# Nanobody substitutions against a bacterial ABM domain-containing protein

Target, a bacterial ABM domain-containing protein: MSKKLSIIRFKPKPEHYDDFLQDVIENGKEREPGTHFVMKKDDEVIAIVIRDSEGFEQSAQDGVVNWLDERRPMLQEFDPVNRHTIPMTGDLIE

Starting nanobody (both chains are numbered sequentially): QVQLQESGGGLVQAGGSLRLSCAASGSNFRHYDMGWYRQAPGKQREFVAISRRDDTKYAGSVKGRFTISRDNAKNTVYLQMNSLEPEDTAVYYCNVRSPEFDYWGQGTQVTVSA

Backbone model:
């Protein structure tokens, strides 16, 4: 069974950093154990997500967009193209 | 599984035109950003154009010459490239992204001869 690994960078505003970090942690608790990790680095919060390739279309839908849209006021934009997230997705090699 | 298939690349003389297409497998991609990047020999991959739900963006070097469009019913994004210059020579990559995921095509070669 093939899997994908995504790394998602966020840059919270300084005054919202801890609250946003907690929100990402809580979001991860809704996933299967061992498939979601959170990293702090400088002014960024970084989520690492592992998922099965077969479920991508369903899991990529409106839920994540809505979750992010509610939290955009807490975040800084990286640039006009990426805006509030920089994702990177690849094949997980085990 | 998401797959991206680019087409429309090739060899063209300066001043010519090409139209690139990228079809994404699956459904419900209407909320995703779809776009084009390119990589010339010896250079880093660079942004060309992106189509979002509510806007489009272009790199300064292609603005006015290239036009991005999309057909959400077909999960397909297009890049119309006019007034091509030798500096546009590169492998062009399709990208589909959400706030949480990104996917890349295999790339299609565009070569613009003087």
């Amino acid at each position: 069974m093939s899997k994908k690994l995504s790394i998602i960078r966020f840059k919270p505003k300084p005054e919202h950093y801890d609250d946003f970090l907690q929100d990402v942690i809580e979001n991860g608790k809704e996933r299967e154990p061992g498939t979601h990790f959170v990293m702090k680095k400088d002014d960024e919060v970084i989520a690492i997500v592992i998922r099965d390739s077969e479920g991508f279309e369903q899991s990529a839908q409106d839920g994540v967009v809505n979750w992010l849209d509610e939290r955009r006021p807490m975040l800084q934009e990286f640039d006009p193209v990426n805006r509030h997230t920089i994702p990177m997705t690849g094949d997980l090699i085990e | 599984q998401v797959q991206l298939q680019e087409s429309g690349g090739g060899l063209v003389q300066a001043g010519g035109s090409l139209r690139l297409s990228c079809a994404a497998s699956g459904s419900n991609f209407r909320h995703y950003d779809m776009g084009w990047y390119r990589q010339a020999p010896g250079k880093q991959r660079e942004f060309v154009a992106i189509s979002r739900r509510d806007d489009t963006k272009y790199a300064g070097s292609v603005k006015g010459r290239f036009t991005i469009s999309r057909d959400n019913a077909k999960n397909t994004v297009y890049l119309q490239m006019n007034s091509l210059e030798p500096e546009d020579t590169a492998v062009y990559y399709c990208n589909v992204r959400s706030p949480e995921f990104d996917y890349w095509g295999q790339g299609t070669q565009v070569t613009v001869s003087a």

All structures and outcomes here were computed by a prediction model, not measured, and real binding may differ.

## CDR2 and the target's P80–R83 loop

The first candidate carried R52Y in the nanobody's CDR2. The arginine had hydrogen-bonded to the backbone of target P80 and V81 and rested against R83, despite their shared charge. Predicted binding was far weaker. The model could not place the nanobody reliably, leaving the cause unclear, and the starting design remained the reference.

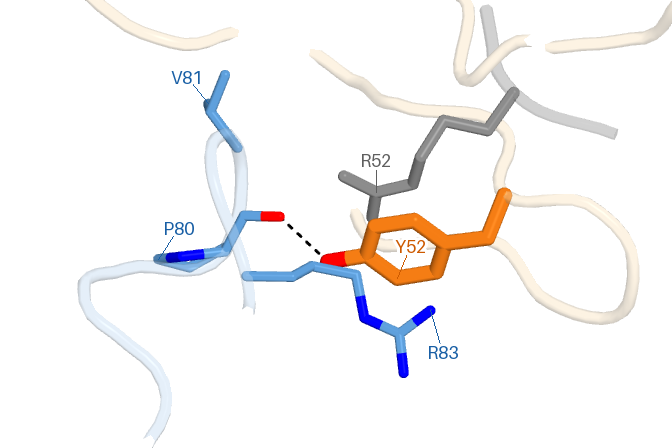
R52Y beside target P80, V81 and R83, with the old side chain gray, the new one orange and target residues blue. In every panel, a dashed line is a polar contact in that particular model; the text goes by what most predictions agree on, which may be fewer bonds.

## CDR3 and CDR1

F101K replaced a CDR3 ring that lay against target R51 and F56. It was predicted to be deleterious. Lysine reached both residues but put a positive charge near R51, probably a poor exchange for aromatic packing. Backbone hydrogen bonds from binder P99 to target T85 and from D102 to T89 also disappeared.

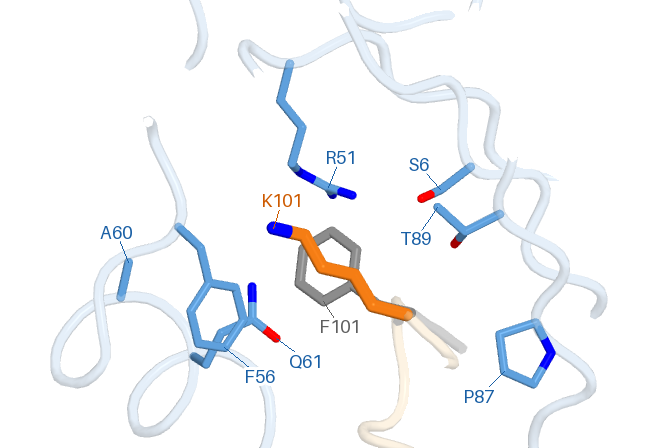
F101K with target R51, F56 and Q61.

Next came N28G+Y32N+Y103W. In CDR1, N28 had no consistent partner and Y32 only grazed target Q61, while Y103 in CDR3 leaned on target K4, F56 and T89. The candidate came out far behind in the prediction. It had no dependable binding pose, and no single substitution could be blamed.

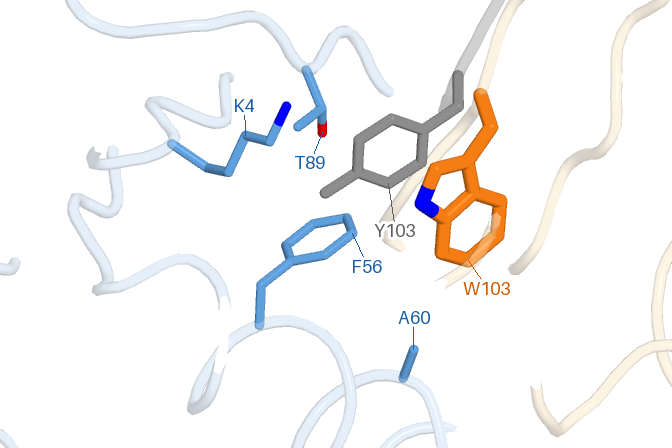
Y103W near target K4, F56 and T89.

R97V+P99Y+F101H changed three CDR3 contacts together. R97 had hydrogen-bonded to target N82 and touched P87, P99 had sat against V65 and L68, and F101 against R51 and F56. The combination was predicted to be strongly deleterious. The complex became uncertain, perhaps because so much of the loop's contact surface changed at once.

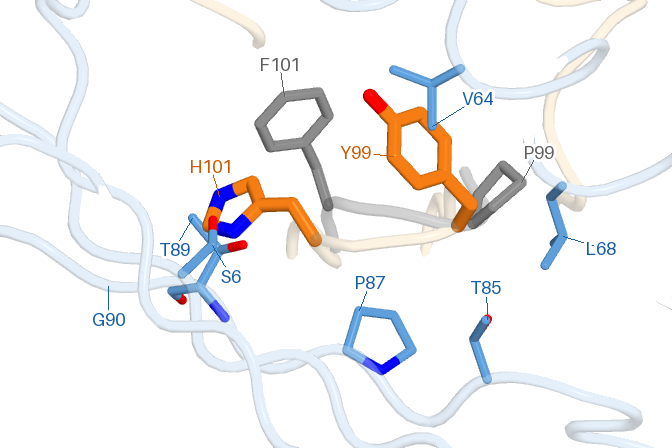
P99Y and F101H, laid onto the earlier design's pose, near target V64, L68, P87 and T89.

E100L removed a CDR3 glutamate that formed salt bridges with target R31 and R51 and touched I8 and V64. Predicted binding was weaker. Leucine kept both hydrophobic contacts but could not pair with the arginines, suggesting that the negative charge mattered at this partly nonpolar site.

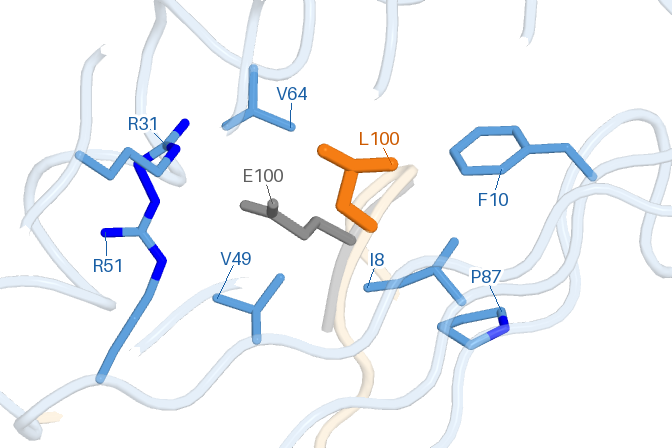
E100L among target I8, R31, R51 and V64.

In CDR1, H31R replaced a histidine that only brushed target D62. This candidate came out ahead in the prediction and became the reference. The arginine lay along target V65 and hydrogen-bonded to N66, and binder Y32 also gained contact with V65, although P99 lost its backbone bond to T85. A long, positive side chain probably suited this helical surface, flanked by the acidic D62 and D69.

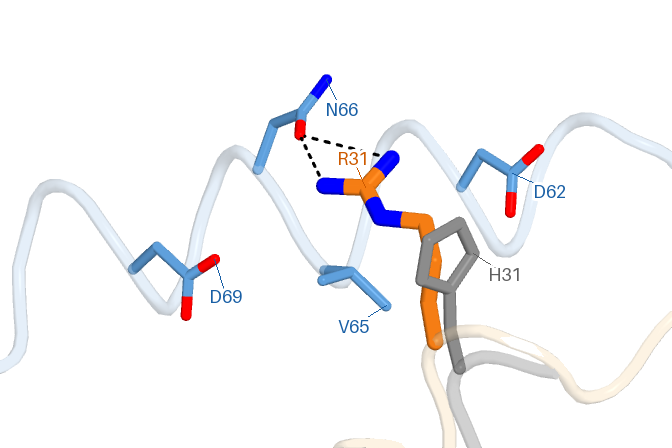
H31R with target D62, V65, N66 and D69.

## CDR3 between the target's helix and strands

P99L altered a proline that now nestled against target V64, V65 and L68. Predicted binding was much weaker. Leucine reached target F10 but left V65. Binder E100 gained a backbone bond to T89, while R97 lost contacts with N82 and T85, and D102 its bond to the T89 backbone. The longer side chain may have pushed the loop out of position.

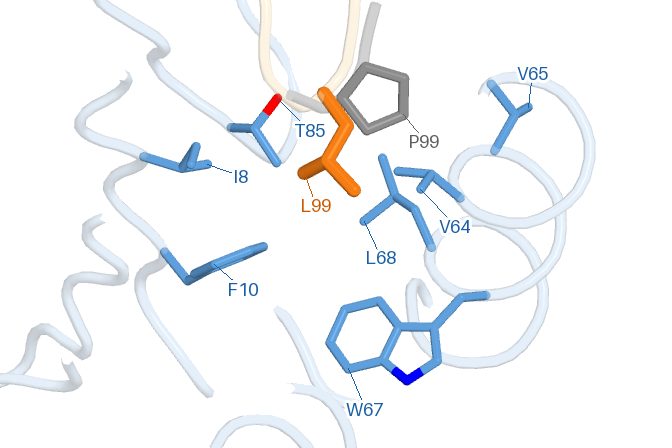
P99L near target F10, V64, V65 and L68.

E100P was tried where the glutamate paired with target R31 and R51, touched V64 and hydrogen-bonded through its backbone to S6. The prediction put it far behind, with no trustworthy placement on the target. Proline lacks both the charge and a backbone NH, and it restricts loop shape, any of which could have contributed.

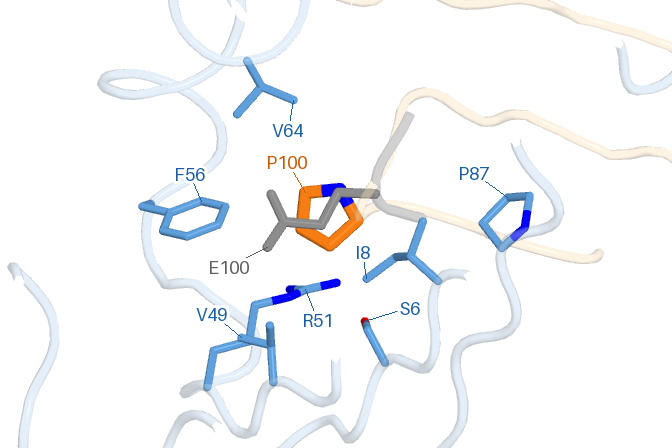
E100P near target S6, R51 and V64.

Y103F took the hydroxyl from a tyrosine that, in this reference, made only glancing contact with target K4. The substitution was predicted to be deleterious. Phenylalanine settled against target F56. The hydroxyl may have been useful near the polar K4, though the contacts did not establish that.

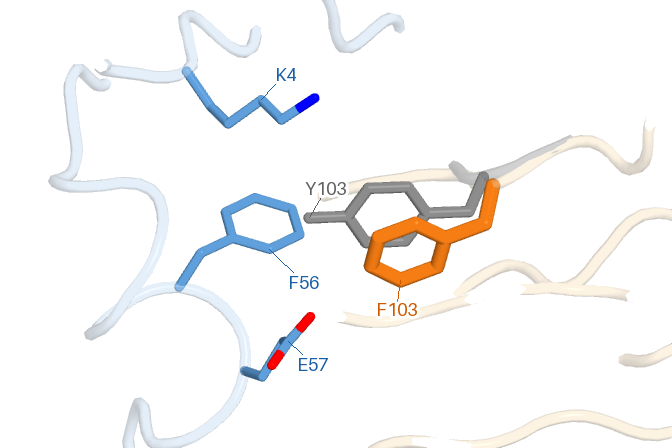
Y103F with target K4 and F56.

P99V again replaced the proline against target V64, V65 and L68. Predicted binding was stronger, and the reference now carried H31R+P99V. Valine kept all three contacts, binder E100 gained a backbone bond to T89, and R97 stopped resting against N82. Since that new bond had also appeared with leucine, the likelier advantage was valine's compact fit on the hydrophobic patch.

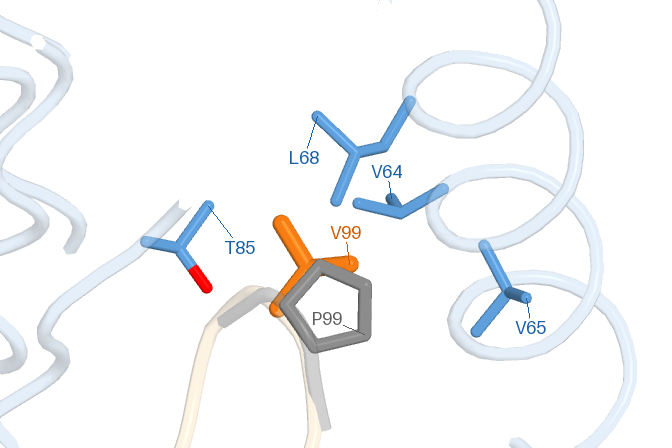
P99V against target V64, V65 and L68.

S98G removed a CDR3 side chain that only skimmed target V65 and P87. It was predicted to be strongly deleterious. Glycine stayed marginally near P87, but other binder residues lost contacts: Y32 its hydrogen bond to Q58, E100 its bond to Q61, and D102 its packing against M88. Serine may have helped hold a loop shape that flexible glycine could not.

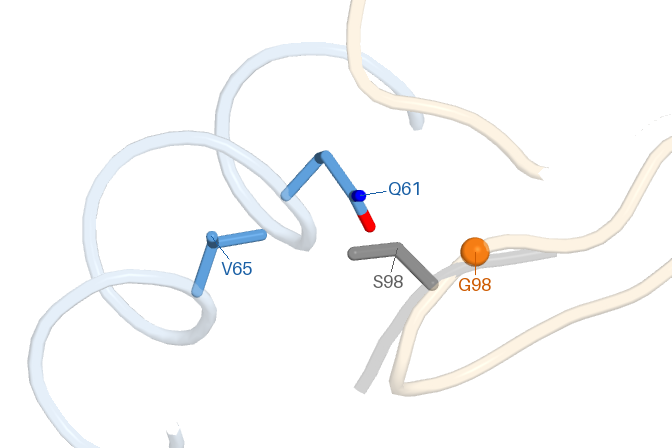
S98G near target Q61 and V65.

## CDR2 and CDR1 around the central loop

R52Y was tested again on the updated reference, where arginine still bonded to the backbone of target P80 and V81 and lay against R83. It came out behind in the prediction. Tyrosine reproduced all those contacts, so they did not account for the difference.

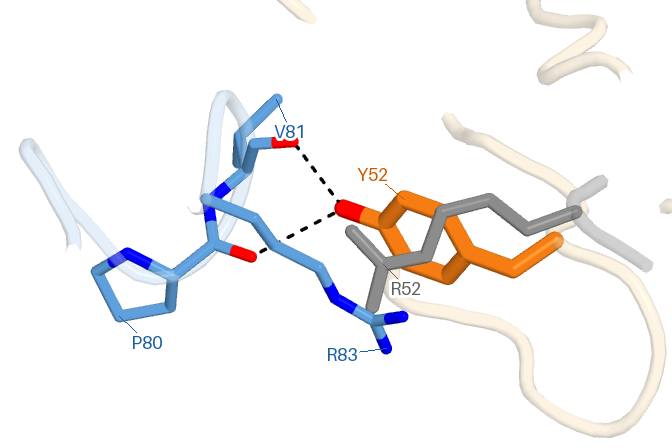
R52Y beside target P80, V81 and R83.

G26N added a side chain to a CDR1 glycine with only a faint contact to target F56. Predicted binding was weaker. Asparagine found no stable partner. Salt bridges appeared from binder R31 to target D62 and from E100 to R51, while E100 lost its bond to Q61 and Y103 its contact with T89. The effect was probably indirect, through loop conformation.

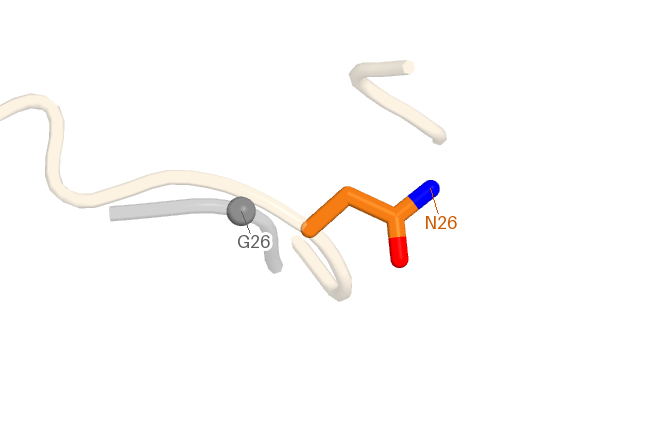
G26N, with no target residue close enough to be drawn.

R52F+K57Y+D102S spanned CDR2 and CDR3. R52 had bonded to the backbone of target P80 and V81, K57 had hardly reached P80, and D102 had contacted P87, M88 and T89. The combination was predicted to be beneficial and became the reference.

F52 lay against target V81 and R83, Y57 covered P80 and V81, and S102 kept the P87 contact and the backbone bond to T89. Salt bridges formed from binder D55 to target R83 and from binder R31 to D62, and R97 bonded to the V81 backbone, while E100 lost contacts with I8, Q61 and T89. Aromatic cover for the nonpolar loop and less positive charge near R83 were plausible reasons, but no substitution was isolated.

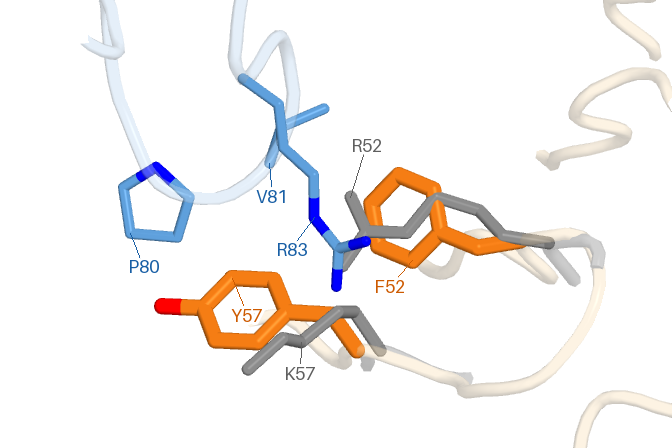
R52F and K57Y with target P80, V81 and R83.

R53N replaced a CDR2 arginine that formed a salt bridge with target D69 while sitting near the like-charged R72. Predicted binding was far weaker. Asparagine made no lasting contact, and binder Y32, F101 and Y103 lost their links to Q58, Q61 and R51, respectively, despite a few gains elsewhere in CDR3. The D69 salt bridge apparently outweighed any repulsion from R72.

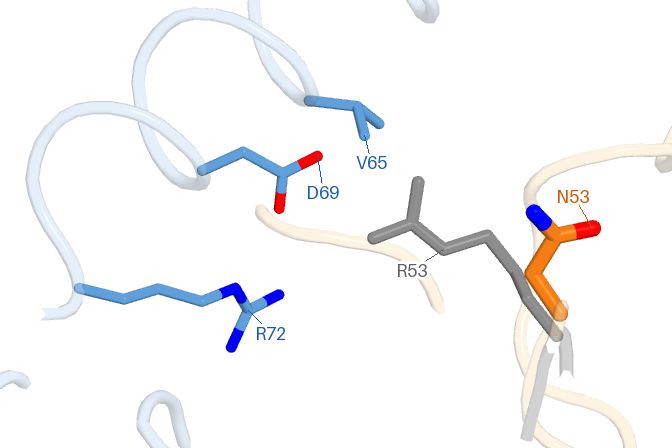
R53N near target V65, D69 and R72.

F52Y added a hydroxyl to the ring resting on target V81 and R83. The candidate fell far behind in the prediction. Tyrosine bonded to the P80 backbone and stayed against R83, but packing with V81 and the salt bridge from binder D55 to R83 were lost. Satisfying the hydroxyl may have drawn the ring away from a better position.

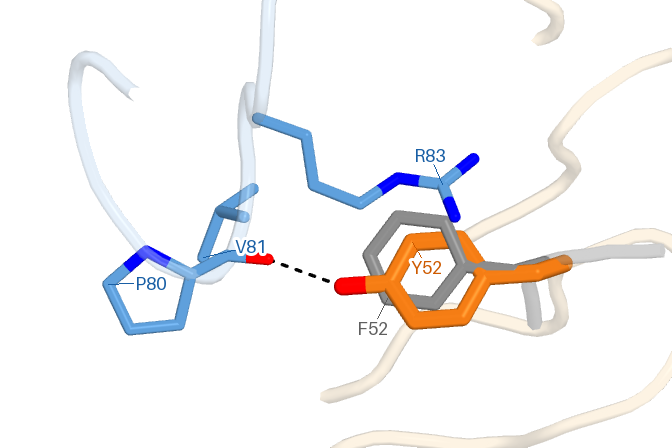
F52Y beside target P80, V81 and R83.

## CDR3 beside target F56

F101Y added a hydroxyl to the ring that now contacted target F56 and Q61. This was predicted to be deleterious. Tyrosine kept both contacts and hydrogen-bonded to R51, and binder R97 and E100 gained bonds to N82 and T89, while Y32 lost its bond to Q58. The contacts did not clearly explain the result.

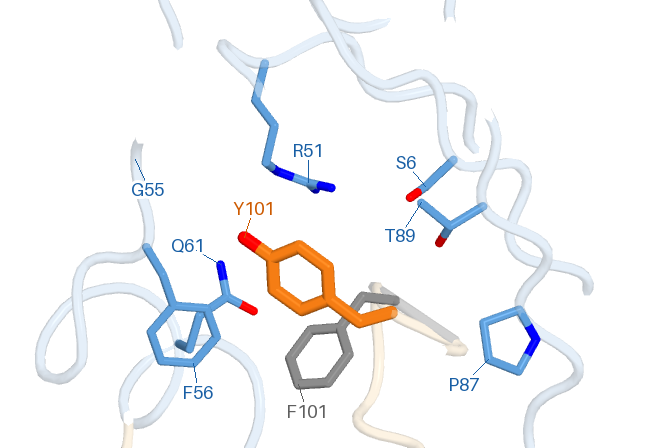
F101Y with target R51, F56 and Q61.

## The complex and the target's preferences

The best design carried H31R+R52F+K57Y+P99V+D102S. It had a confidently modelled interface and came out far ahead of the starting nanobody in the prediction.

Final sequence: QVQLQESGGGLVQAGGSLRLSCAASGSNFRRYDMGWYRQAPGKQREFVAISFRDDTYYAGSVKGRFTISRDNAKNTVYLQMNSLEPEDTAVYYCNVRSVEFSYWGQGTQVTVSA

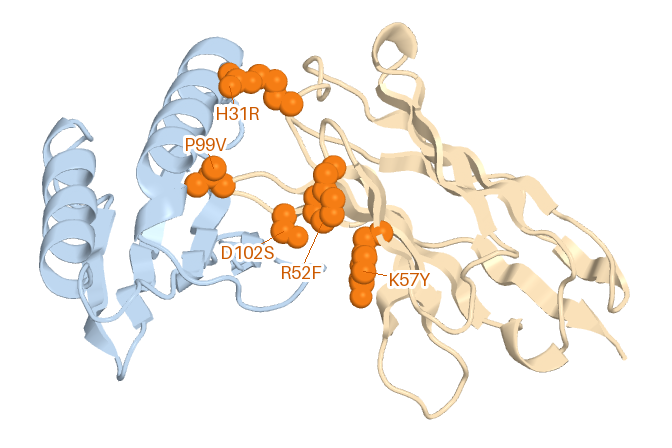
The whole final complex, with the target pale blue, the binder pale orange and side chains that differ from the start shown as orange spheres.

Along the target's D62–D69 helical surface, the predictions favored arginines at binder positions 31 and 53 to meet the acidic residues, and a compact valine at 99 against V64, V65 and L68. In the rest of CDR3, they favored glutamate at 100 near target R31 and R51, phenylalanine at 101 against F56, and tyrosine at 103 near K4. The target's P80–R83 loop was best matched by binder F52 and Y57, supported by F47, D55 and R97, although those two aromatics were introduced only together with S102.

The predictions argued against tyrosine at 52 or 101, lysine at 101, leucine at 99, and removing the charge at 53 or 100. They also favored keeping G26 and S98, which hardly contacted the target but may have shaped their loops. An added hydrogen bond did not by itself mean stronger predicted binding.